# Mutating a minibinder against an archaeal TfoX N-terminal domain protein

The target was a TfoX N-terminal domain-containing protein from Archaea, and the sequence used may represent one domain of it.

Target sequence: MKIPRPDKESVDLFQSLVPKDDRVTVRPMFGNISAFVNGNMFFGVFGNDLFVRLSSKGQLELLKNKGSSMLEPMKGKPMKDYVVLPNTWRARPETVRSWISKSLEWSSKLPPRKAKK

The site combined strand residues, including M29, F36, M41, F46, F51 and Y82, with loop residues such as I3, F30, P73, M74 and M79. Alongside these largely hydrophobic side chains, the target presented many basic ones, among them R5, R27, K77, R113 and K116.

The starting design was a helical minibinder of 67 residues that could not be placed on the target with confidence.

Starting sequence: MLSEEQKSEILKIFKPVEEHKMVFLYLSKNASAEELLNDPRFQRLIEEFRNMEGEEAAEEVLRVLRQ

Co-folded model of the target and the binder:
Amino acid sequence: MKIPRPDKESVDLFQSLVPKDDRVTVRPMFGNISAFVNGNMFFGVFGNDLFVRLSSKGQLELLKNKGSSMLEPMKGKPMKDYVVLPNTWRARPETVRSWISKSLEWSSKLPPRKAKK
Amino acid sequence: MLSEEQKSEILKIFKPVEEHKMVFLYLSKNASAEELLNDPRFQRLIEEFRNMEGEEAAEEVLRVLRQ
């Protein structure tokens, strides 16, 4: 079985939604792509799903929406704090940007990840 | 295929670096330890992890795979 990779539309959508903020960097992730703040991943695409990193409260709120779920790169092994955005929200980019902004704000307060010695 | 014990131990080692944990889960779901050790994507993952978390952490992942 081939490893899932985002199609061009999903990559282009991700790129268009990356916050224009000097603290944010974008990095390819072995066939996928993600955005980082202070070295912490907060927004990305895995396969054709967009995901964001959120506080516990933010996770609960986002998960109330149909089509949202925890990010699971391997079934049964969810990534803590990472939530998939509903794919139907591709038609509502302002809603998606709002959640990405919440993610950036919260993630920017996480301890920075530093280069290893 | 990796045992559940091997996966669990390696996931604990990767815990501080969420993007490496994500990539490990993705690469390992259909691979044996030998296949991972020979996969250029996994080799790059380990090198990046070594640079971020140090030699000891990277060698611990490799040790678990060799079991």

Every structure here, and every gain, loss or lack of change, was estimated by computation and not measured. Each mutant was made from and compared with the best design up to that point, called the current lead. Mutations always refer to the binder.

## Mutant 1: K21->F/N51->Y

The K21->F/N51->Y mutant underperformed the starting design in silico. It put aromatic rings in place of a lysine in helix 2 and an asparagine in helix 4. Neither version had a reliable pose, so contacts could not explain the decline. Both mutations were dropped.

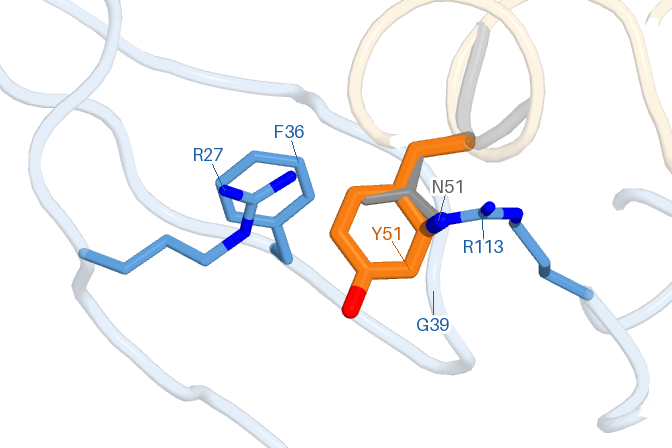
N51->Y near target R27, F36, G39 and R113, with the old binder laid onto the new pose, the old side chain in gray, the new one in orange and target residues in blue. Only one of the repeated predictions is pictured each time, with dashes for its possible hydrogen bonds; some don't hold up in repeat predictions, and the text doesn't count them.

## Mutant 2: H20->Y/L25->Y

With H20->Y/L25->Y, predicted binding was weaker. Both tyrosines went into helix 2, but the binder's placement remained uncertain, leaving no structural grounds for blaming either. The starting design stayed the current lead.

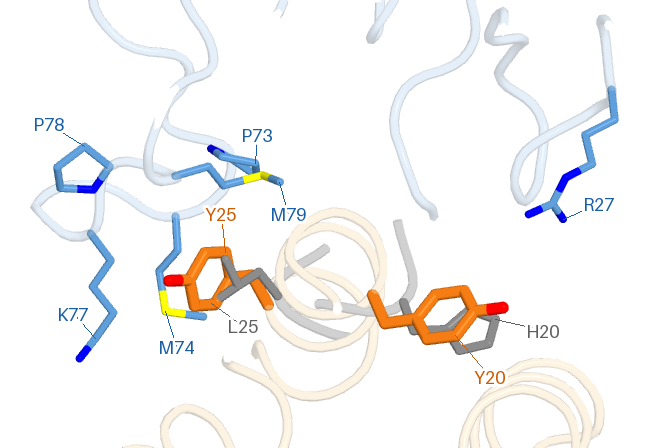
H20->Y/L25->Y with target R27, P73, M74, K77, P78 and M79.

## Mutant 3: V23->I/R44->Q

V23->I/R44->Q was predicted to improve binding, and the mutant became the current lead. A credible pose now emerged, in which binder I23 in helix 2 and Q44 in helix 4 both rested against target F30.

Isoleucine offers a little more hydrophobic surface than valine, while glutamine removes a positive charge facing a basic target. Either could have helped, and their contributions were not separated.

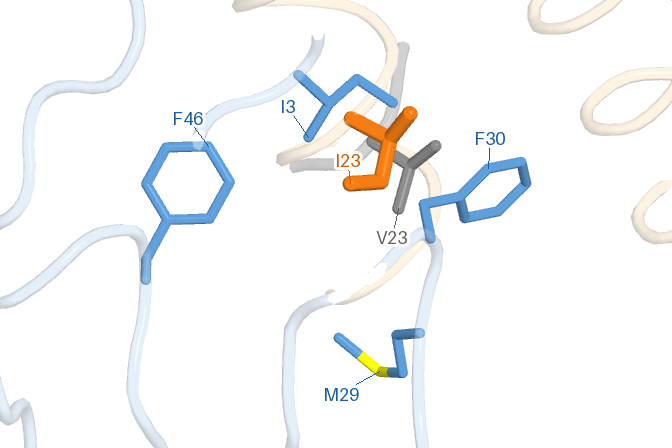
V23->I with target I3, M29, F30 and F46.

## Mutant 4: R41->E

Predicted binding became far stronger with R41->E, which was carried forward. The arginine in helix 4 had formed a hydrogen bond to the backbone of target M1, whereas the glutamate lay against target I3.

Giving up a hydrogen bond would not ordinarily help. However, this end of the target carried K2 and R5, so removing a nearby positive charge plausibly relieved repulsion. A charge reversal alone could not show whether the acid itself was useful.

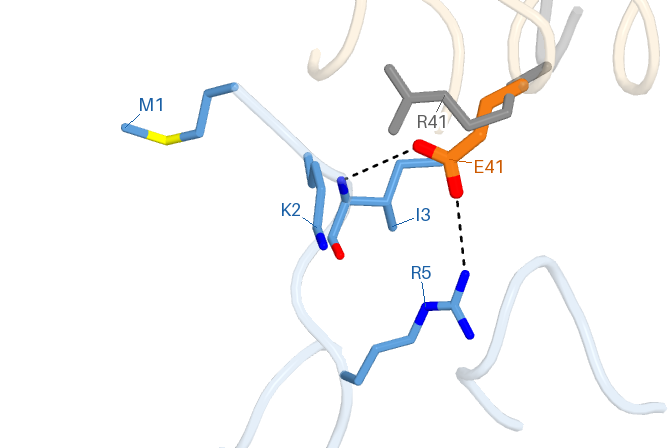
R41->E with target M1, K2, I3 and R5.

## Mutant 5: I23->E/Y26->F

The I23->E/Y26->F mutant was far inferior by the score and was discarded. In the current lead, binder I23 touched target I3 and F30. Binder Y26, a turn along helix 2, nestled among target M1, K2, I3, P4 and F46 and hydrogen-bonded to the K2 backbone. After the mutations, the pose was no longer dependable.

Glutamate brought charge to a hydrophobic contact, and phenylalanine lacked the tyrosine's hydrogen-bonding hydroxyl. Both were plausible costs, but the pair could not reveal which mattered more.

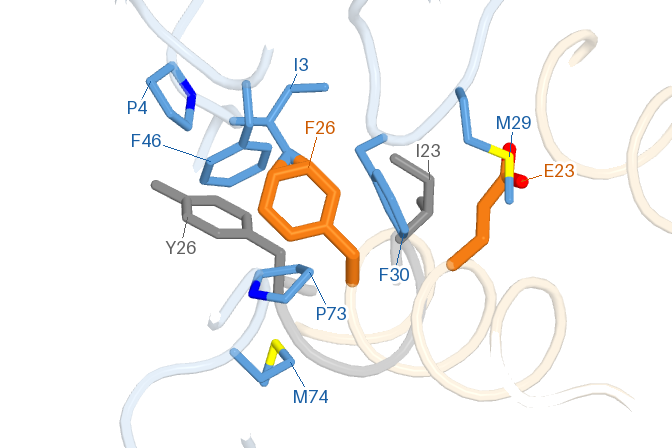
I23->E/Y26->F with target I3, P4, M29, F30, F46, P73 and M74.

## Mutant 6: E19->M

E19->M was predicted to impair binding severely. The glutamate in helix 2 had formed salt bridges with target R27 and R113 while touching M29, F36 and M41. Methionine lay against target M29, I33, S34 and F36, but could not pair with the arginines.

Other contacts shifted too: binder H20 met target M29, for example, while binder E48 left target F30. The added nonpolar contact apparently could not make up for the salt bridges, and E19 was retained.

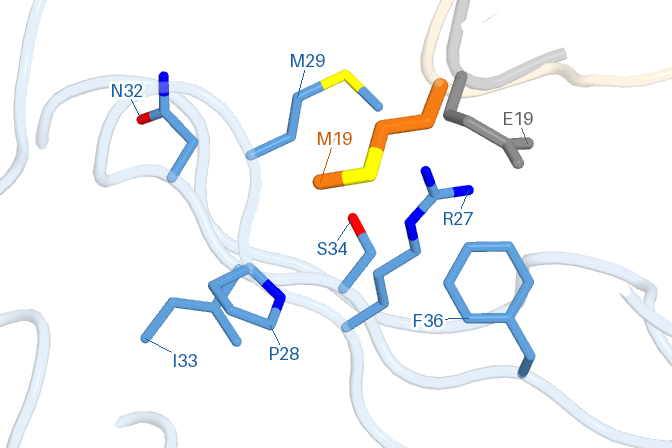
E19->M with target R27, M29, I33, S34 and F36.

## Mutant 7: E18->P

The E18->P mutant outperformed the current lead in silico and replaced it. At the start of helix 2, glutamate had contacted target M79 and Y82. Proline kept only the Y82 contact, but binder L25 now reached target M79, and binder M52 reached target A115.

Proline often disrupts the middle of a helix yet fits well in its first turn. Its restricted backbone may have steadied helix 2 in a favorable position.

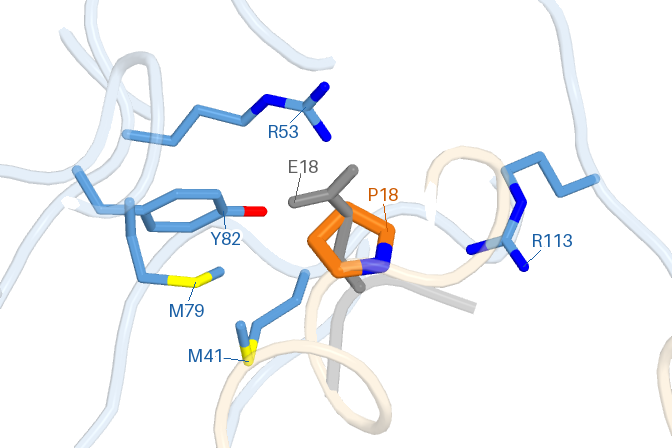
E18->P with target M41, R53, M79, Y82 and R113.

## Mutant 8: Y26->L

Y26->L gave weaker predicted binding and was not kept. Leucine preserved contact with target I3, F46 and P73, but lost M1, K2 and P4, along with the hydrogen bond to the K2 backbone. Nearby, binder M22 traded target F46 and F51 for P73, and binder L25 lost target M79.

Hydrophobic character alone therefore seemed insufficient here. Tyrosine's reach and polar tip probably both helped it engage the target's N-terminal segment.

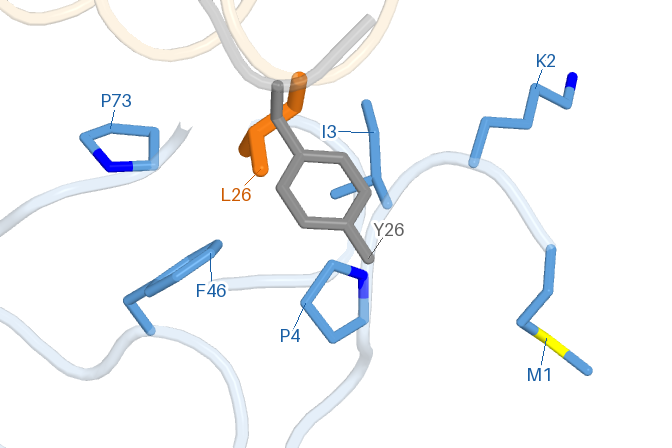
Y26->L with target M1, K2, I3, P4, F46 and P73.

## Mutant 9: N51->Q

Predicted binding was essentially unchanged by N51->Q, so the current lead stood. Both amides, in helix 4, leaned on target K117, although the mutant lacked the hydrogen bond between the backbones of these residues. That bond, at the very end of the target chain, apparently contributed little.

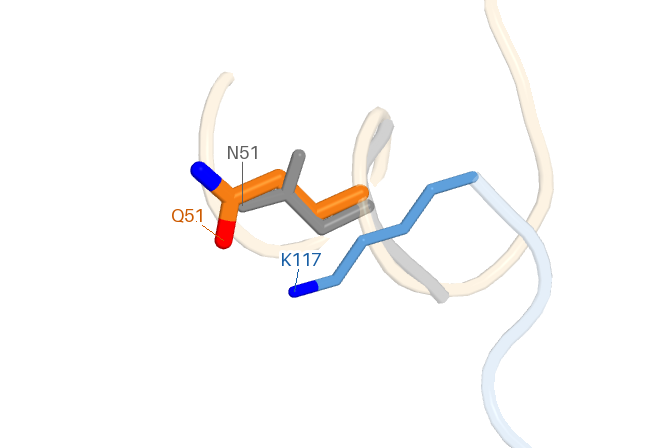
N51->Q with target K117.

## Mutant 10: M52->W

The M52->W mutant came out about level by the score and was not adopted. Methionine in helix 4 had touched target A115, with a main-chain hydrogen bond to K116. Tryptophan kept both interactions and also spread over target R113 and K114. The broader contact brought no clear benefit, perhaps because this charged tail offered no pocket to bury a large ring.

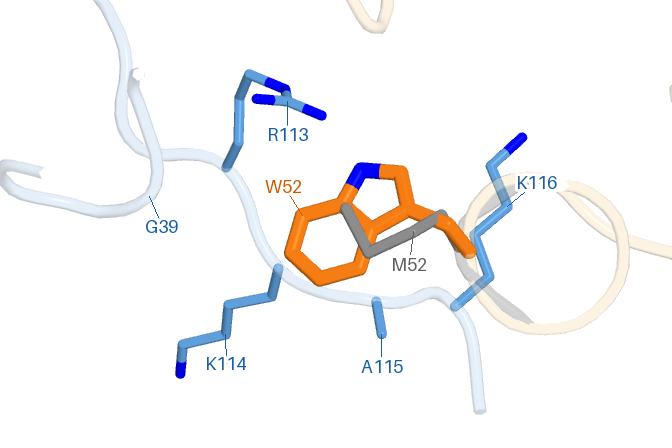
M52->W with target G39, R113, K114, A115 and K116.

## Mutant 11: V17->A

V17->A made no appreciable difference in silico, and valine stayed. From the loop before helix 2, either residue only grazed target R113. Valine's extra methyl groups thus seemed to add little to the interface.

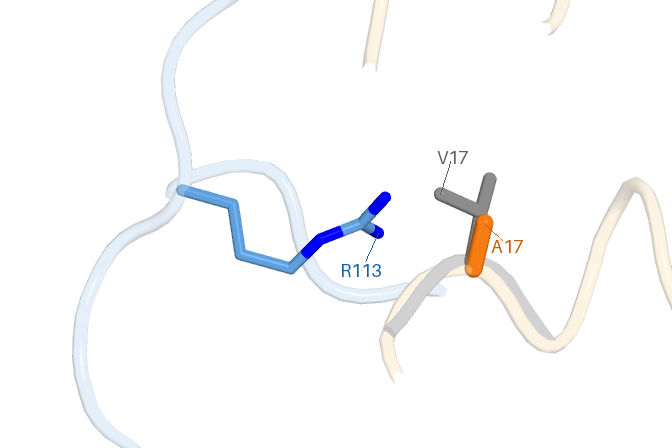
V17->A with target R113.

## Mutant 12: V17->T/P18->I

With V17->T/P18->I, predicted binding was much weaker, and the pair was rejected. Local contacts looked similar: binder T17 brushed target R113, and binder I18 still met target Y82. Farther away, binder E19, L25 and M52 lost target M41, M79 and A115, respectively. Target K116 gained a salt bridge from binder E48 and a contact from binder M52.

The contacts that had arrived with proline disappeared, suggesting that its replacement changed how helix 2 sat. A cost from threonine could not be excluded.

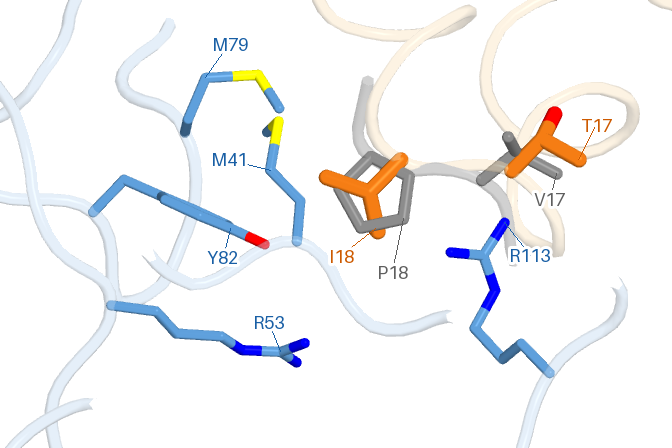
V17->T/P18->I with target M41, R53, M79, Y82 and R113.

## Mutant 13: E41->L

E41->L was predicted to leave binding about the same, so glutamate remained. In the current lead's model, binder E41 touched target I3 and also formed a salt bridge with R5. Leucine kept the I3 contact without the bridge, while binder D39 gained contact with target M1 and a hydrogen bond to its backbone.

Since a neutral residue served about as well as an acid, the earlier gain from R41->E probably owed much to removing arginine.

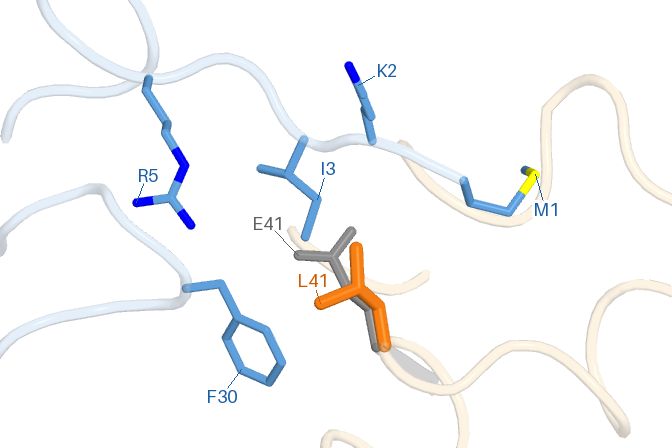
E41->L with target M1, K2, I3, R5 and F30.

## Mutant 14: P18->M/S28->Y

The P18->M/S28->Y mutant underperformed by a wide margin in silico and was set aside. Binder P18 had rested on target Y82, while S28, later in helix 2, had scarcely reached target M74. The mutant could not be positioned reliably. Losing proline's rigidity or adding bulk at position 28 might have been responsible, but there were no trustworthy contacts to distinguish them.

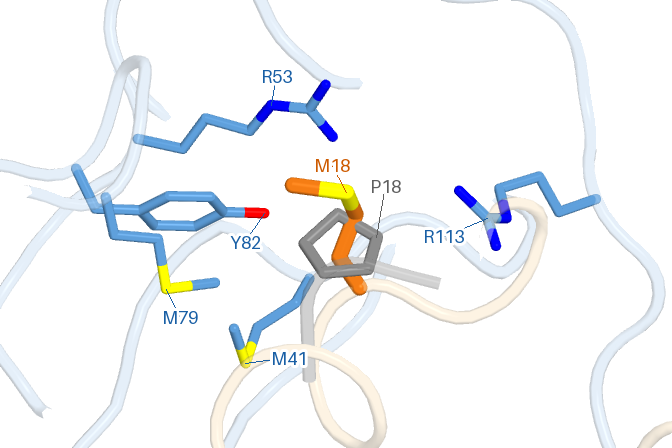
P18->M with target M41, R53, M79, Y82 and R113.

## Mutant 15: E19->D/E53->F

E19->D/E53->F was predicted to impair binding greatly, leaving the current lead in place. Aspartate kept the salt bridge to target R27 and contact with M29 and F36, but lost the R113 bridge and the M41 contact. In helix 4, phenylalanine exchanged a salt bridge with target K116 for contact with A115. Among other shifts, binder E48 left target F30.

Aspartate is one methylene shorter than glutamate and may have been unable to span both arginines. The lost charge at binder position 53 could also have contributed.

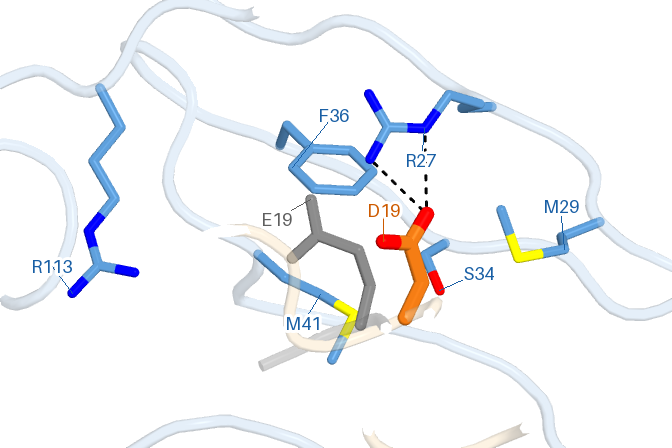
E19->D with target R27, M29, S34, F36, M41 and R113.

## Mutant 16: P18->A

The P18->A mutant was inferior by the score, and proline was kept. Alanine still touched target Y82, so the contacts did not explain the loss. The result was consistent with a benefit from proline's constrained ring at the start of the helix.

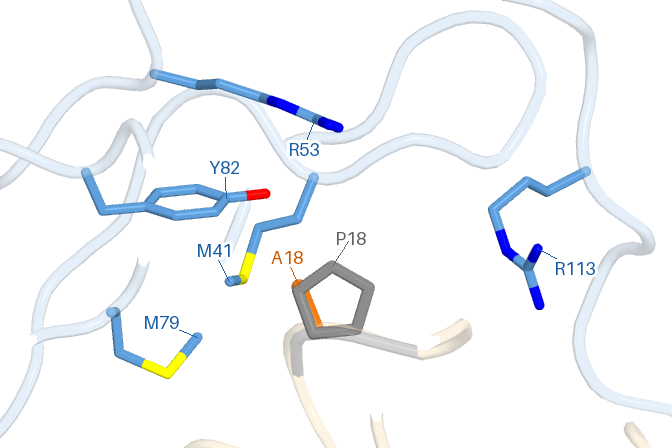
P18->A with target M41, R53, M79, Y82 and R113.

## The final design

Mutant 7 was the best overall. It carried E18->P/V23->I/R41->E/R44->Q, far outperformed the starting design in silico and had a confidently predicted interface.

Final sequence: MLSEEQKSEILKIFKPVPEHKMIFLYLSKNASAEELLNDPEFQQLIEEFRNMEGEEAAEEVLRVLRQ

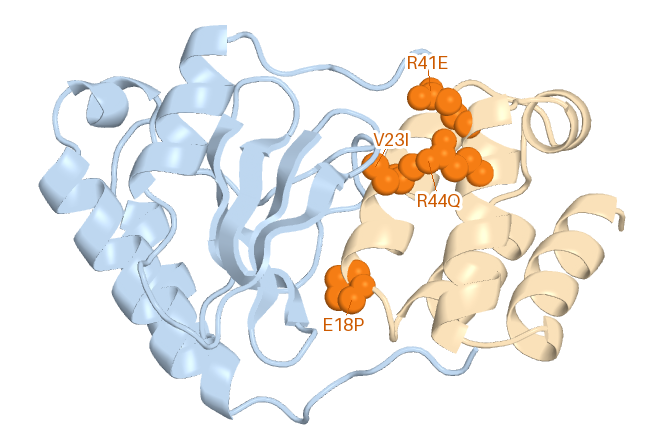
The whole final complex, with the target in pale blue, the binder in pale orange and side chains that differ from the start as orange spheres.

## What this target wants from a binder

The predictions favored an interface centered on binder helix 2. Its preferred residues were proline at 18 against target Y82, glutamate at 19 bridging target R27 and R113, and tyrosine at 26 engaging the target's N-terminal segment and F46. Hydrophobic I23 suited target I3 and F30, although it was never changed alone. Binder M22 and L25 extended the nonpolar face toward target F51, P73 and M79.

On helix 4, the models favored glutamate or leucine at 41 beside target I3. Binder Q44, L45 and E48 covered target F30, and binder E53 paired with target K116, though their individual importance was not established. Alanine at binder position 17, glutamine at 51 and tryptophan at 52 were tolerated without gain.

The predictions argued against arginine at binder position 41, replacing P18, trading E19's charge for hydrophobic contact, or shrinking Y26 to leucine. On the less direct evidence of paired mutations, they also discouraged a shorter acid at 19 and a negative charge at 23.